Interviewer: How does a binder grip a surface where greasy side chains lie among charges and exposed backbone? That is the problem posed by this site on a DUF6998 domain-containing protein from Gammaproteobacteria.

The target is MSNVKQIPEKIRKLYDIVNELEAMFPGRHFTPDGHLVGSIGEVLAEYHYGLELFQASVEIHDGKSPCGKLVQVKATQSKSIGLRSEPEHLLVLKILPSGSSEMIYNGPGKIAWAHAGKMQKNGQRALSVTKMRGLMLEIETKHQLPMVAV

The starting nanobody is QVQLQESGGGLVQAGGSLRLSCAASGRTNVLTLTGWFRQAPGKEREFVTAISWSGIPTNYADSVKGRFTISRDNAKNTAYLQMNSLKPEDTAVYYCAGARGFFTFSPSEYRYWGQGTQVTVSS

Structure prediction before any mutation:
């Protein structure tokens, strides 16, 4: 049994526990955030797209695809992401309350960067899920990372 | 906008075979999965199987495992469901569906649906 094959199931179980805690304590927020959400996005990207993840230290890109593209991974549970710089390739996943996920954007970083908002005080440019879904309609298959077998 | 069109349904005797096709057109680059669901009269729509746009099959429903095989021709943007050793209980309308998600048996996570093709297996 491969440990990699368990990743989506483990993430769903994590969100099951989050949902149980929120039911036990109405009005309290147990949703993963920060490094946990980032790590969830990165391991889902490795699982689905075969990324070779770089060390946890901060870089522009989180890993490299099997075809050699440098990839920045963003995971969001909300309506937008923040970009600090232009990546070569951008992969954005939305994580649902169930712990399932959707691909929002899989394409050239330059296209996403060109449509992001102005640089904000926190050093990031905002880009909405709605905008990314629209951009994704125009990304040719050859410019997307293919999903891989596990 | 994604459009899905099923074909290949029909009437077949028990033990026989059919191959269903699902041709995808439009902005198909947003899909991660193409799936097959079926709905018998008076029953809920049930998951049969799915395949990634990269050609990797997912799980098969237990009721069809070993008898049905999903495949994909990327050049034609077409998924196929090869149905062998058909049984009367396989009689249903078969729906092709498209999703942006990665792991789902739930119809609610499939955003695009074909109109369905009837498969009838006579005893």
């Amino acid at each position: 049994m491969s440990n990699v094959k368990q990743i989506p199931e483990k993430i769903r179980k994590l969100y099951d526990i989050v949902n149980e805690l929120e039911a036990m304590f109405p009005g309290r927020h147990f949703t993963p955030d920060g490094h946990l959400v980032g790590s969830i996005g990165e391991v889902l990207a490795e699982y689905h797209y075969g990324l070779e993840l770089f060390q946890a230290s901060v870089e522009i890109h989180d890993g490299k695809s099997p075809c050699g593209k440098l990839v920045q991974v963003k995971a969001t549970q909300s309506k937008s992401i923040g970009l600090r710089s232009e990546p070569e390739h951008l992969l954005v996943l939305k994580i649902l309350p169930s712990g399932s996920s959707e691909m929002i954007y899989n394409g050239p970083g330059k296209i996403a960067w060109a449509h992001a908002g102005k640089m904000q005080k926190n050093g990031q440019r905002a880009l909405s899920v709605t905008k990314m879904r629209g951009l994704m309609l125009e990304i040719e298959t050859k410019h997307q990372l293919p999903m891989v077998a596990v | 906008q994604v459009q899905l069109q099923e074909s290949g349904g029909g009437l077949v005797q028990a033990g026989g075979s059919l191959r269903l096709s699902c041709a995808a057109s439009g902005r198909t680059n947003v899909l991660t999965l193409t799936g097959w669901f079926r709905q018998a009269p008076g029953k809920e729509r049930e998951f049969v199987t799915a395949i990634s746009w990269s050609g990797i099959p997912t799980n098969y429903a237990d009721s069809v495992k070993g008898r049905f095989t999903i495949s994909r021709d990327n050049a034609k943007n077409t998924a196929y469901l090869q149905m062998n050793s058909l049984k009367p209980e396989d009689t249903a309308v078969y729906y092709c569906a498209g999703a942006r998600g990665f792991f789902t048996f739930s119809p609610s996570e499939y955003r695009y649906w074909g109109q369905g093709t009837q498969v009838t297996v006579s005893s």

Designer: It has to cover the nonpolar patches while satisfying the polar groups around them. All structures and binding effects here are computed, and none has been tested experimentally. Numbering runs sequentially along each chain, with no antibody scheme.

Interviewer: Take V30Y, in the nanobody's CDR1. Val30 rests against the target's helical Met136 and Leu137.

Designer: Predicted affinity decreases, and the candidate cannot be placed reliably on the target. A long phenolic side chain may not fit where compact valine does.

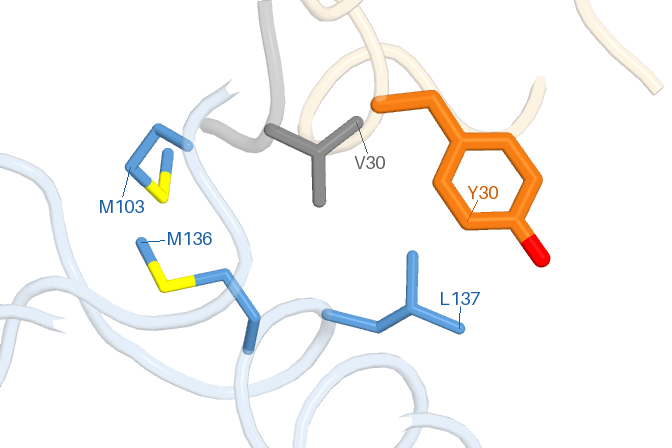
V30Y beside target Met103, Met136 and Leu137, with the old side chain gray, the new one orange and target residues blue. The close-ups each come from a single predicted structure, whose polar contacts are dashed; a bond that most other predictions lack is treated as absent in the text.

Interviewer: What about S52T with G101W? Ser52 in CDR2 touches target Met147, while Gly101 in CDR3 grazes target Ser101 and Glu102.

Designer: The pair is predicted to be deleterious, and the binding geometry becomes uncertain. Both add bulk, so crowding is plausible, but neither can be blamed individually.

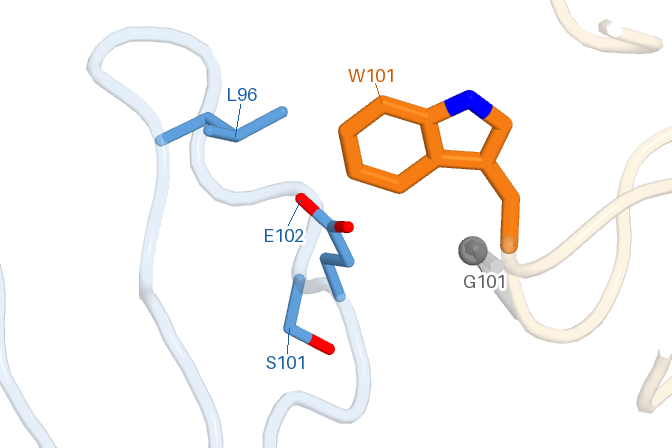
G101W with target Leu96, Ser101 and Glu102.

Interviewer: T32I changes a CDR1 threonine lying against target Met103 and Met147.

Designer: It is predicted to be neutral, so the starting design stays. Ile32 meets the same methionines. Elsewhere, binder Phe102 gains a backbone hydrogen bond to target Ser101, and binder Arg111 loses its salt bridge to target Glu102. Those changes may offset each other.

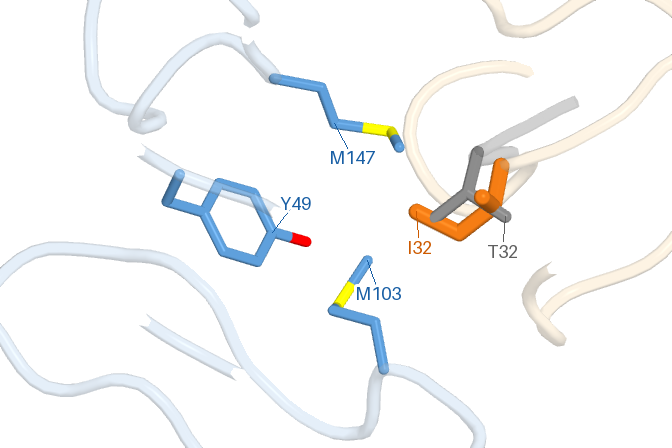
T32I with target Tyr49, Met103 and Met147.

Interviewer: And R100F? In CDR3, Arg100 makes a backbone hydrogen bond with target Met103 and lies against target Arg133.

Designer: Predicted affinity increases, making this the current lead. Phe100 keeps the backbone bond and contacts target Glu102 and Arg133, while binder Gln1 now reaches target Leu137. The likely benefit is relief of repulsion between the arginines, with an aromatic ring being a better neighbor for a positive charge.

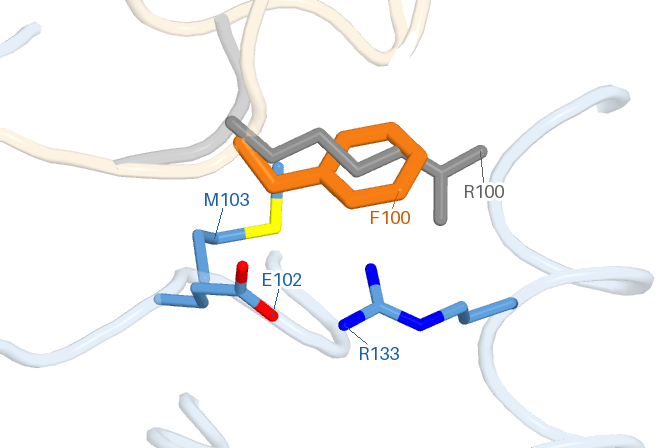
R100F with target Glu102, Met103 and Arg133.

Interviewer: In CDR1, Arg27 touches target Leu137 and forms a salt bridge with Glu138. What does R27H do?

Designer: It is predicted to boost binding and is carried forward. His27 gives up the salt bridge, stays against Leu137 and hydrogen-bonds to that residue's backbone. A shorter, less flexible side chain may be easier to hold in place.

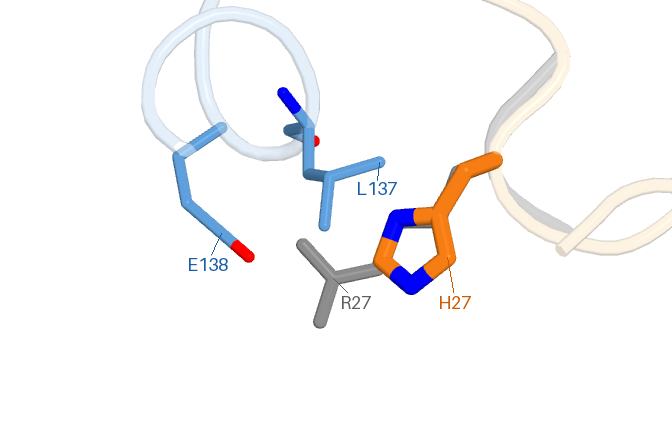
R27H with target Leu137 and Glu138.

Interviewer: Consider V30L plus S52G, at the binder's contacts with target Met136 and Leu137, and with Met147, respectively.

Designer: Predicted affinity decreases sharply, and no dependable complex emerges. Leucine branches farther from the backbone than valine, and glycine may loosen CDR2. Either could be responsible.

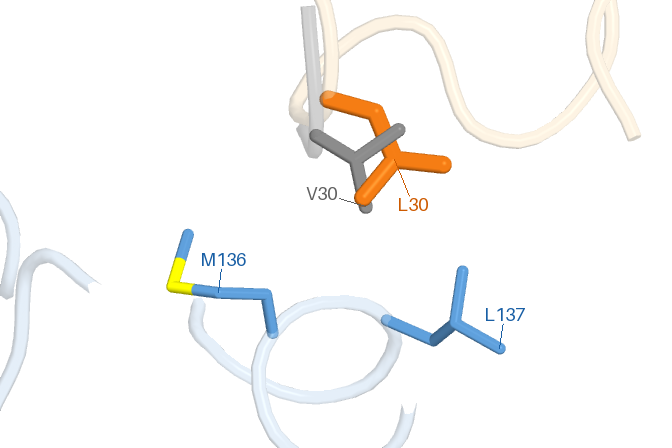
V30L with target Met136 and Leu137.

Interviewer: E109L replaces a CDR3 glutamate that only brushes target Leu96, Ser98 and Ser100.

Designer: That is predicted to be strongly deleterious, leaving the nanobody's placement in doubt. Such faint contacts don't explain so large an effect.

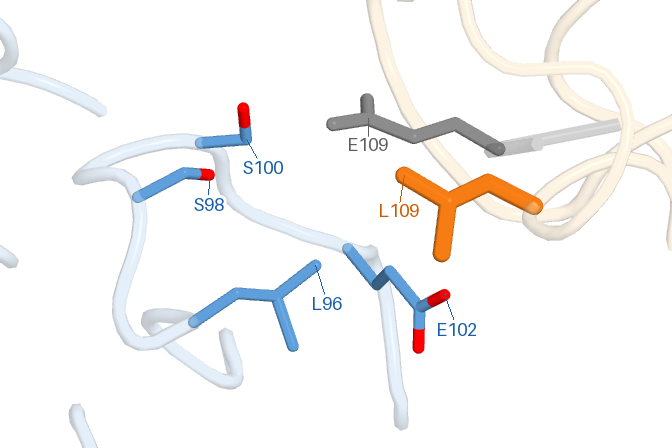
E109L with target Leu96, Ser98, Ser100 and Glu102.

Interviewer: How does N29R fare? Asn29 in CDR1 hydrogen-bonds to the backbone of target Met136, Leu137 and Ile139, and its own backbone bonds to Gln144.

Designer: It is predicted to diminish binding greatly, with no trustworthy bound structure. Asparagine's short amide seems matched to the backbone exposed where this helix ends, and arginine probably cannot reproduce that geometry.

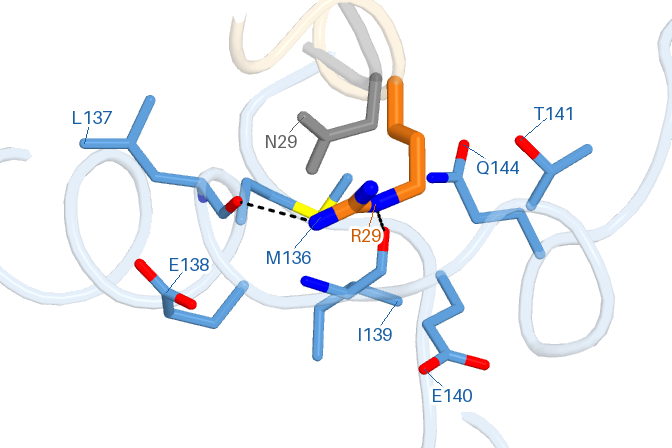
N29R with target Met136, Leu137, Ile139, Gln144 and their neighbors.

Interviewer: F102L alters the CDR3 residue nestled among target His48, Tyr49, Leu93, Ser101, Glu102, Met103 and Met147.

Designer: The mutation is predicted to be beneficial and joins the current lead. Leu102 retains those contacts except Glu102 and Met103, and adds a backbone hydrogen bond to Ser101. The smaller hydrophobic side chain may let the loop settle against the target strand.

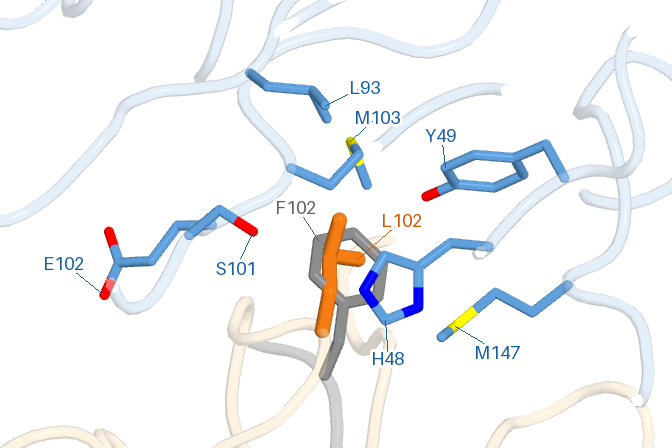
F102L with target His48, Tyr49, Leu93, Ser101, Glu102, Met103 and Met147.

Interviewer: Suppose N29S is combined with G101Y. Asn29 bonds to the target backbone at the helix end, and Gly101 skims target Ser101 and Glu102.

Designer: Predicted affinity decreases steeply. Ser29 keeps only the bond from its backbone to target Gln144. Tyr101 reaches target Leu96, Ser100 and Glu102, while binder Arg111 loses its salt bridge and moves away from target Arg133. Losing the asparagine's bonds is a plausible cause, consistent with N29R, but the tyrosine may contribute.

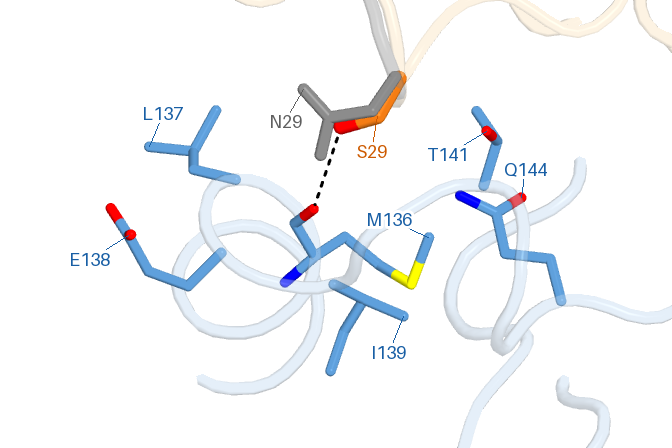
N29S with target Met136, Leu137, Ile139, Gln144 and their neighbors.

Interviewer: What happens with I56F, where CDR2 covers target Val148 and Ala149?

Designer: Predicted affinity is essentially unchanged, and Ile56 stays. Phenylalanine covers the same residues, suggesting that this edge has room for a ring but little more to offer it.

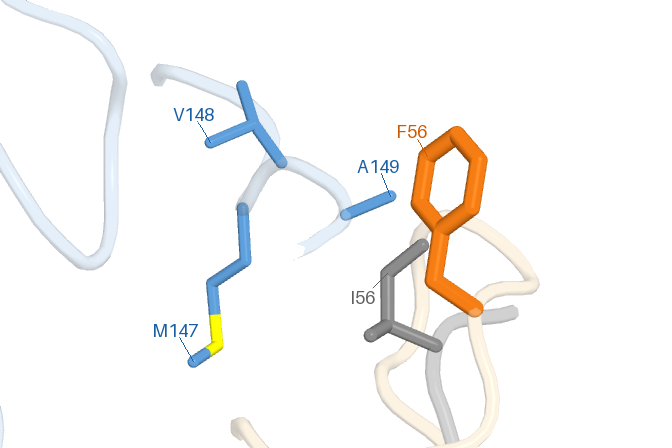
I56F with target Met147, Val148 and Ala149.

Interviewer: R111D reverses a CDR3 charge. Arg111 pairs with target Glu102 but also sits near target Arg133.

Designer: The reversal is predicted to diminish binding. Asp111 puts a negative charge near Glu102, so attraction presumably turns into repulsion. Binder Leu102 regains contact with that glutamate, apparently without compensating.

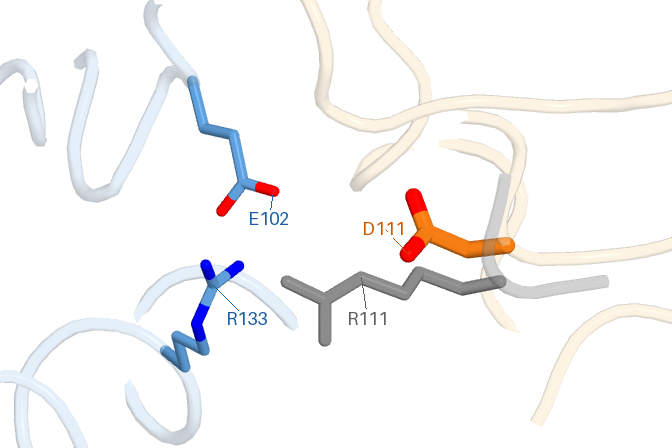
R111D with target Glu102 and Arg133.

Interviewer: And E109M? In the current lead, Glu109 leans against target Leu96.

Designer: This one is predicted to be neutral and is not kept. Met109 touches target Leu96 and Glu102, so the negative charge seems dispensable. Perhaps an unbranched chain fits where leucine doesn't, though the two were tried in different backgrounds.

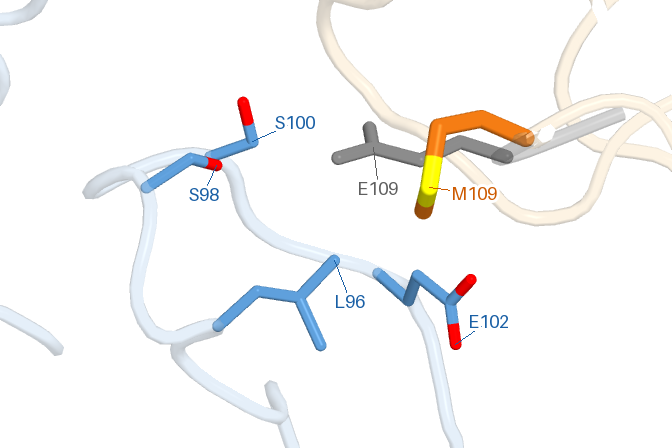
E109M with target Leu96, Ser98, Ser100 and Glu102.

Interviewer: S54Y changes a CDR2 serine that touches target Pro146 and hydrogen-bonds to the backbone of Met147.

Designer: Predicted affinity decreases substantially. Tyr54 contacts target Thr141 and Pro146, but the hydrogen bond is gone, and binder Trp53 loses its contact with Pro146. The ring probably holds its hydroxyl too far out to replace serine's, and may displace its neighbor.

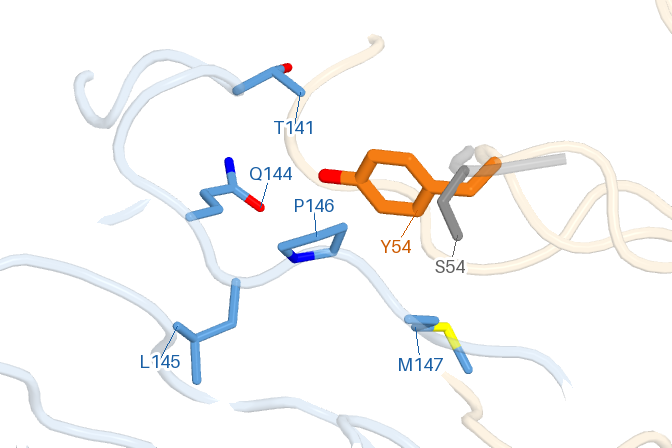
S54Y with target Thr141, Gln144, Leu145, Pro146 and Met147.

Interviewer: What about T104V? Thr104 in CDR3 has no consistent contact with the target.

Designer: It is predicted to boost binding, and this candidate becomes the current lead. Val104 just grazes target Arg12 and Ser100, while binder Glu109 gains a salt bridge to Arg12. Exchanging a hydroxyl for a methyl may act indirectly, by adjusting the loop.

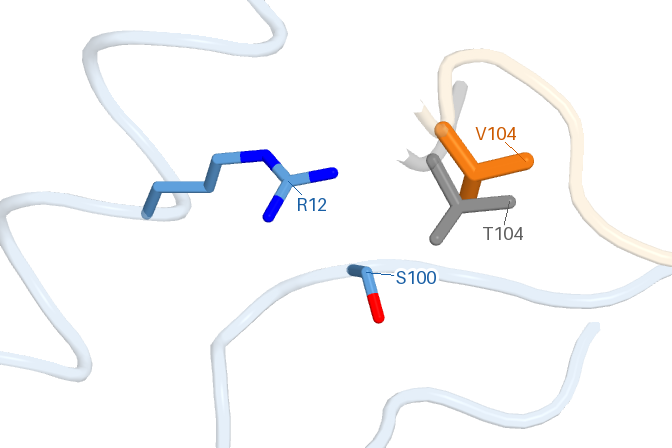
T104V with target Arg12 and Ser100.

Interviewer: A99T comes with F103L, both in CDR3. Ala99 makes no lasting target contact, while Phe103 touches target Pro8 and bonds through its backbone to Arg12.

Designer: Together they are predicted to be beneficial, and both are retained. Thr99 still has no regular partner, and Leu103 preserves the phenylalanine's interactions. Binder Leu102 regains target Met103, while Glu109 loses its bridge to Arg12, so that bridge appears inessential. CDR3 may sit better, but the credit cannot be divided.

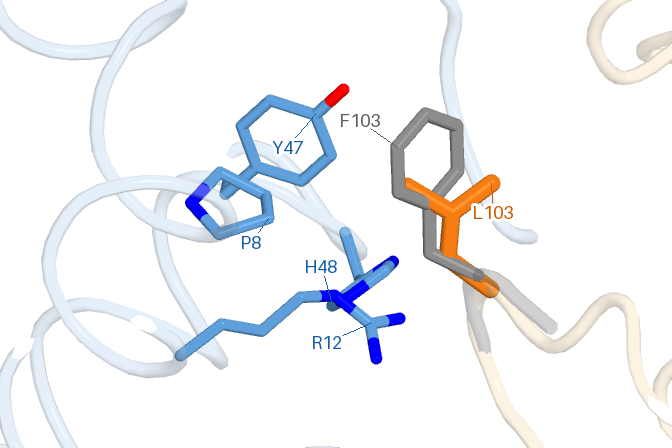
F103L with target Pro8, Arg12, Tyr47 and His48.

Interviewer: How about V30I, at the CDR1 contact with target Met136 and Leu137?

Designer: Predicted affinity holds about level, so Val30 remains. Ile30 touches the same residues. Isoleucine shares valine's branching next to the backbone, which may be why it is tolerated, unlike tyrosine or the leucine tried alongside S52G.

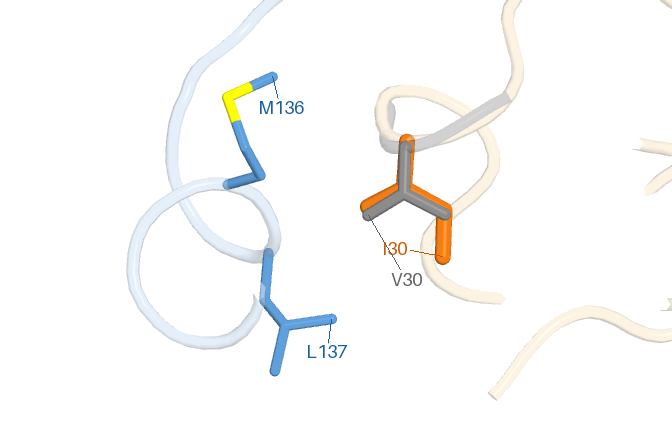
V30I with target Met136 and Leu137.

Interviewer: Which design comes out best overall?

Designer: The one carrying R27H, A99T, R100F, F102L, F103L and T104V. Its predicted affinity is far above that of the start, and its interface is modeled with confidence.

Its sequence is QVQLQESGGGLVQAGGSLRLSCAASGHTNVLTLTGWFRQAPGKEREFVTAISWSGIPTNYADSVKGRFTISRDNAKNTAYLQMNSLKPEDTAVYYCAGTFGLLVFSPSEYRYWGQGTQVTVSS

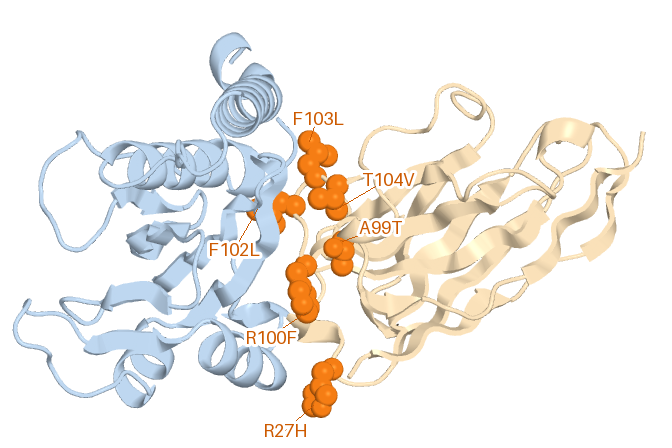
The final complex, with the target pale blue, the binder pale orange and side chains that differ from the start as orange spheres.

Interviewer: What does this target want from a binder?

Designer: In CDR3, the predictions favor leucine at 102, among target His48, Tyr49, Leu93 and the methionines, and phenylalanine at 100, beside target Arg133. Both also make backbone hydrogen bonds to the target strand spanning Ser101 to Met103. Valine is preferred to threonine at 104, and leucine at 103 is supported only together with Thr99.

In CDR1, they favor histidine at 27 against target Leu137, asparagine at 29 for the exposed backbone, and valine or isoleucine at 30. In CDR2, Ser54 supplies a short hydrogen bond donor for the backbone of target Met147. Trp53, never varied, lies along the same target loop, and position 56 accepts either hydrophobic residue tried.

The predictions argue against arginine at 100, aspartate at 111, leucine at 109 and bulky replacements at 29, 30 or 54. Large rings at 101 are also suspect, though they appeared only in pairs. Overall, snug nonpolar contacts and hydrogen bonds to the target backbone are favored over added bulk or any single salt bridge.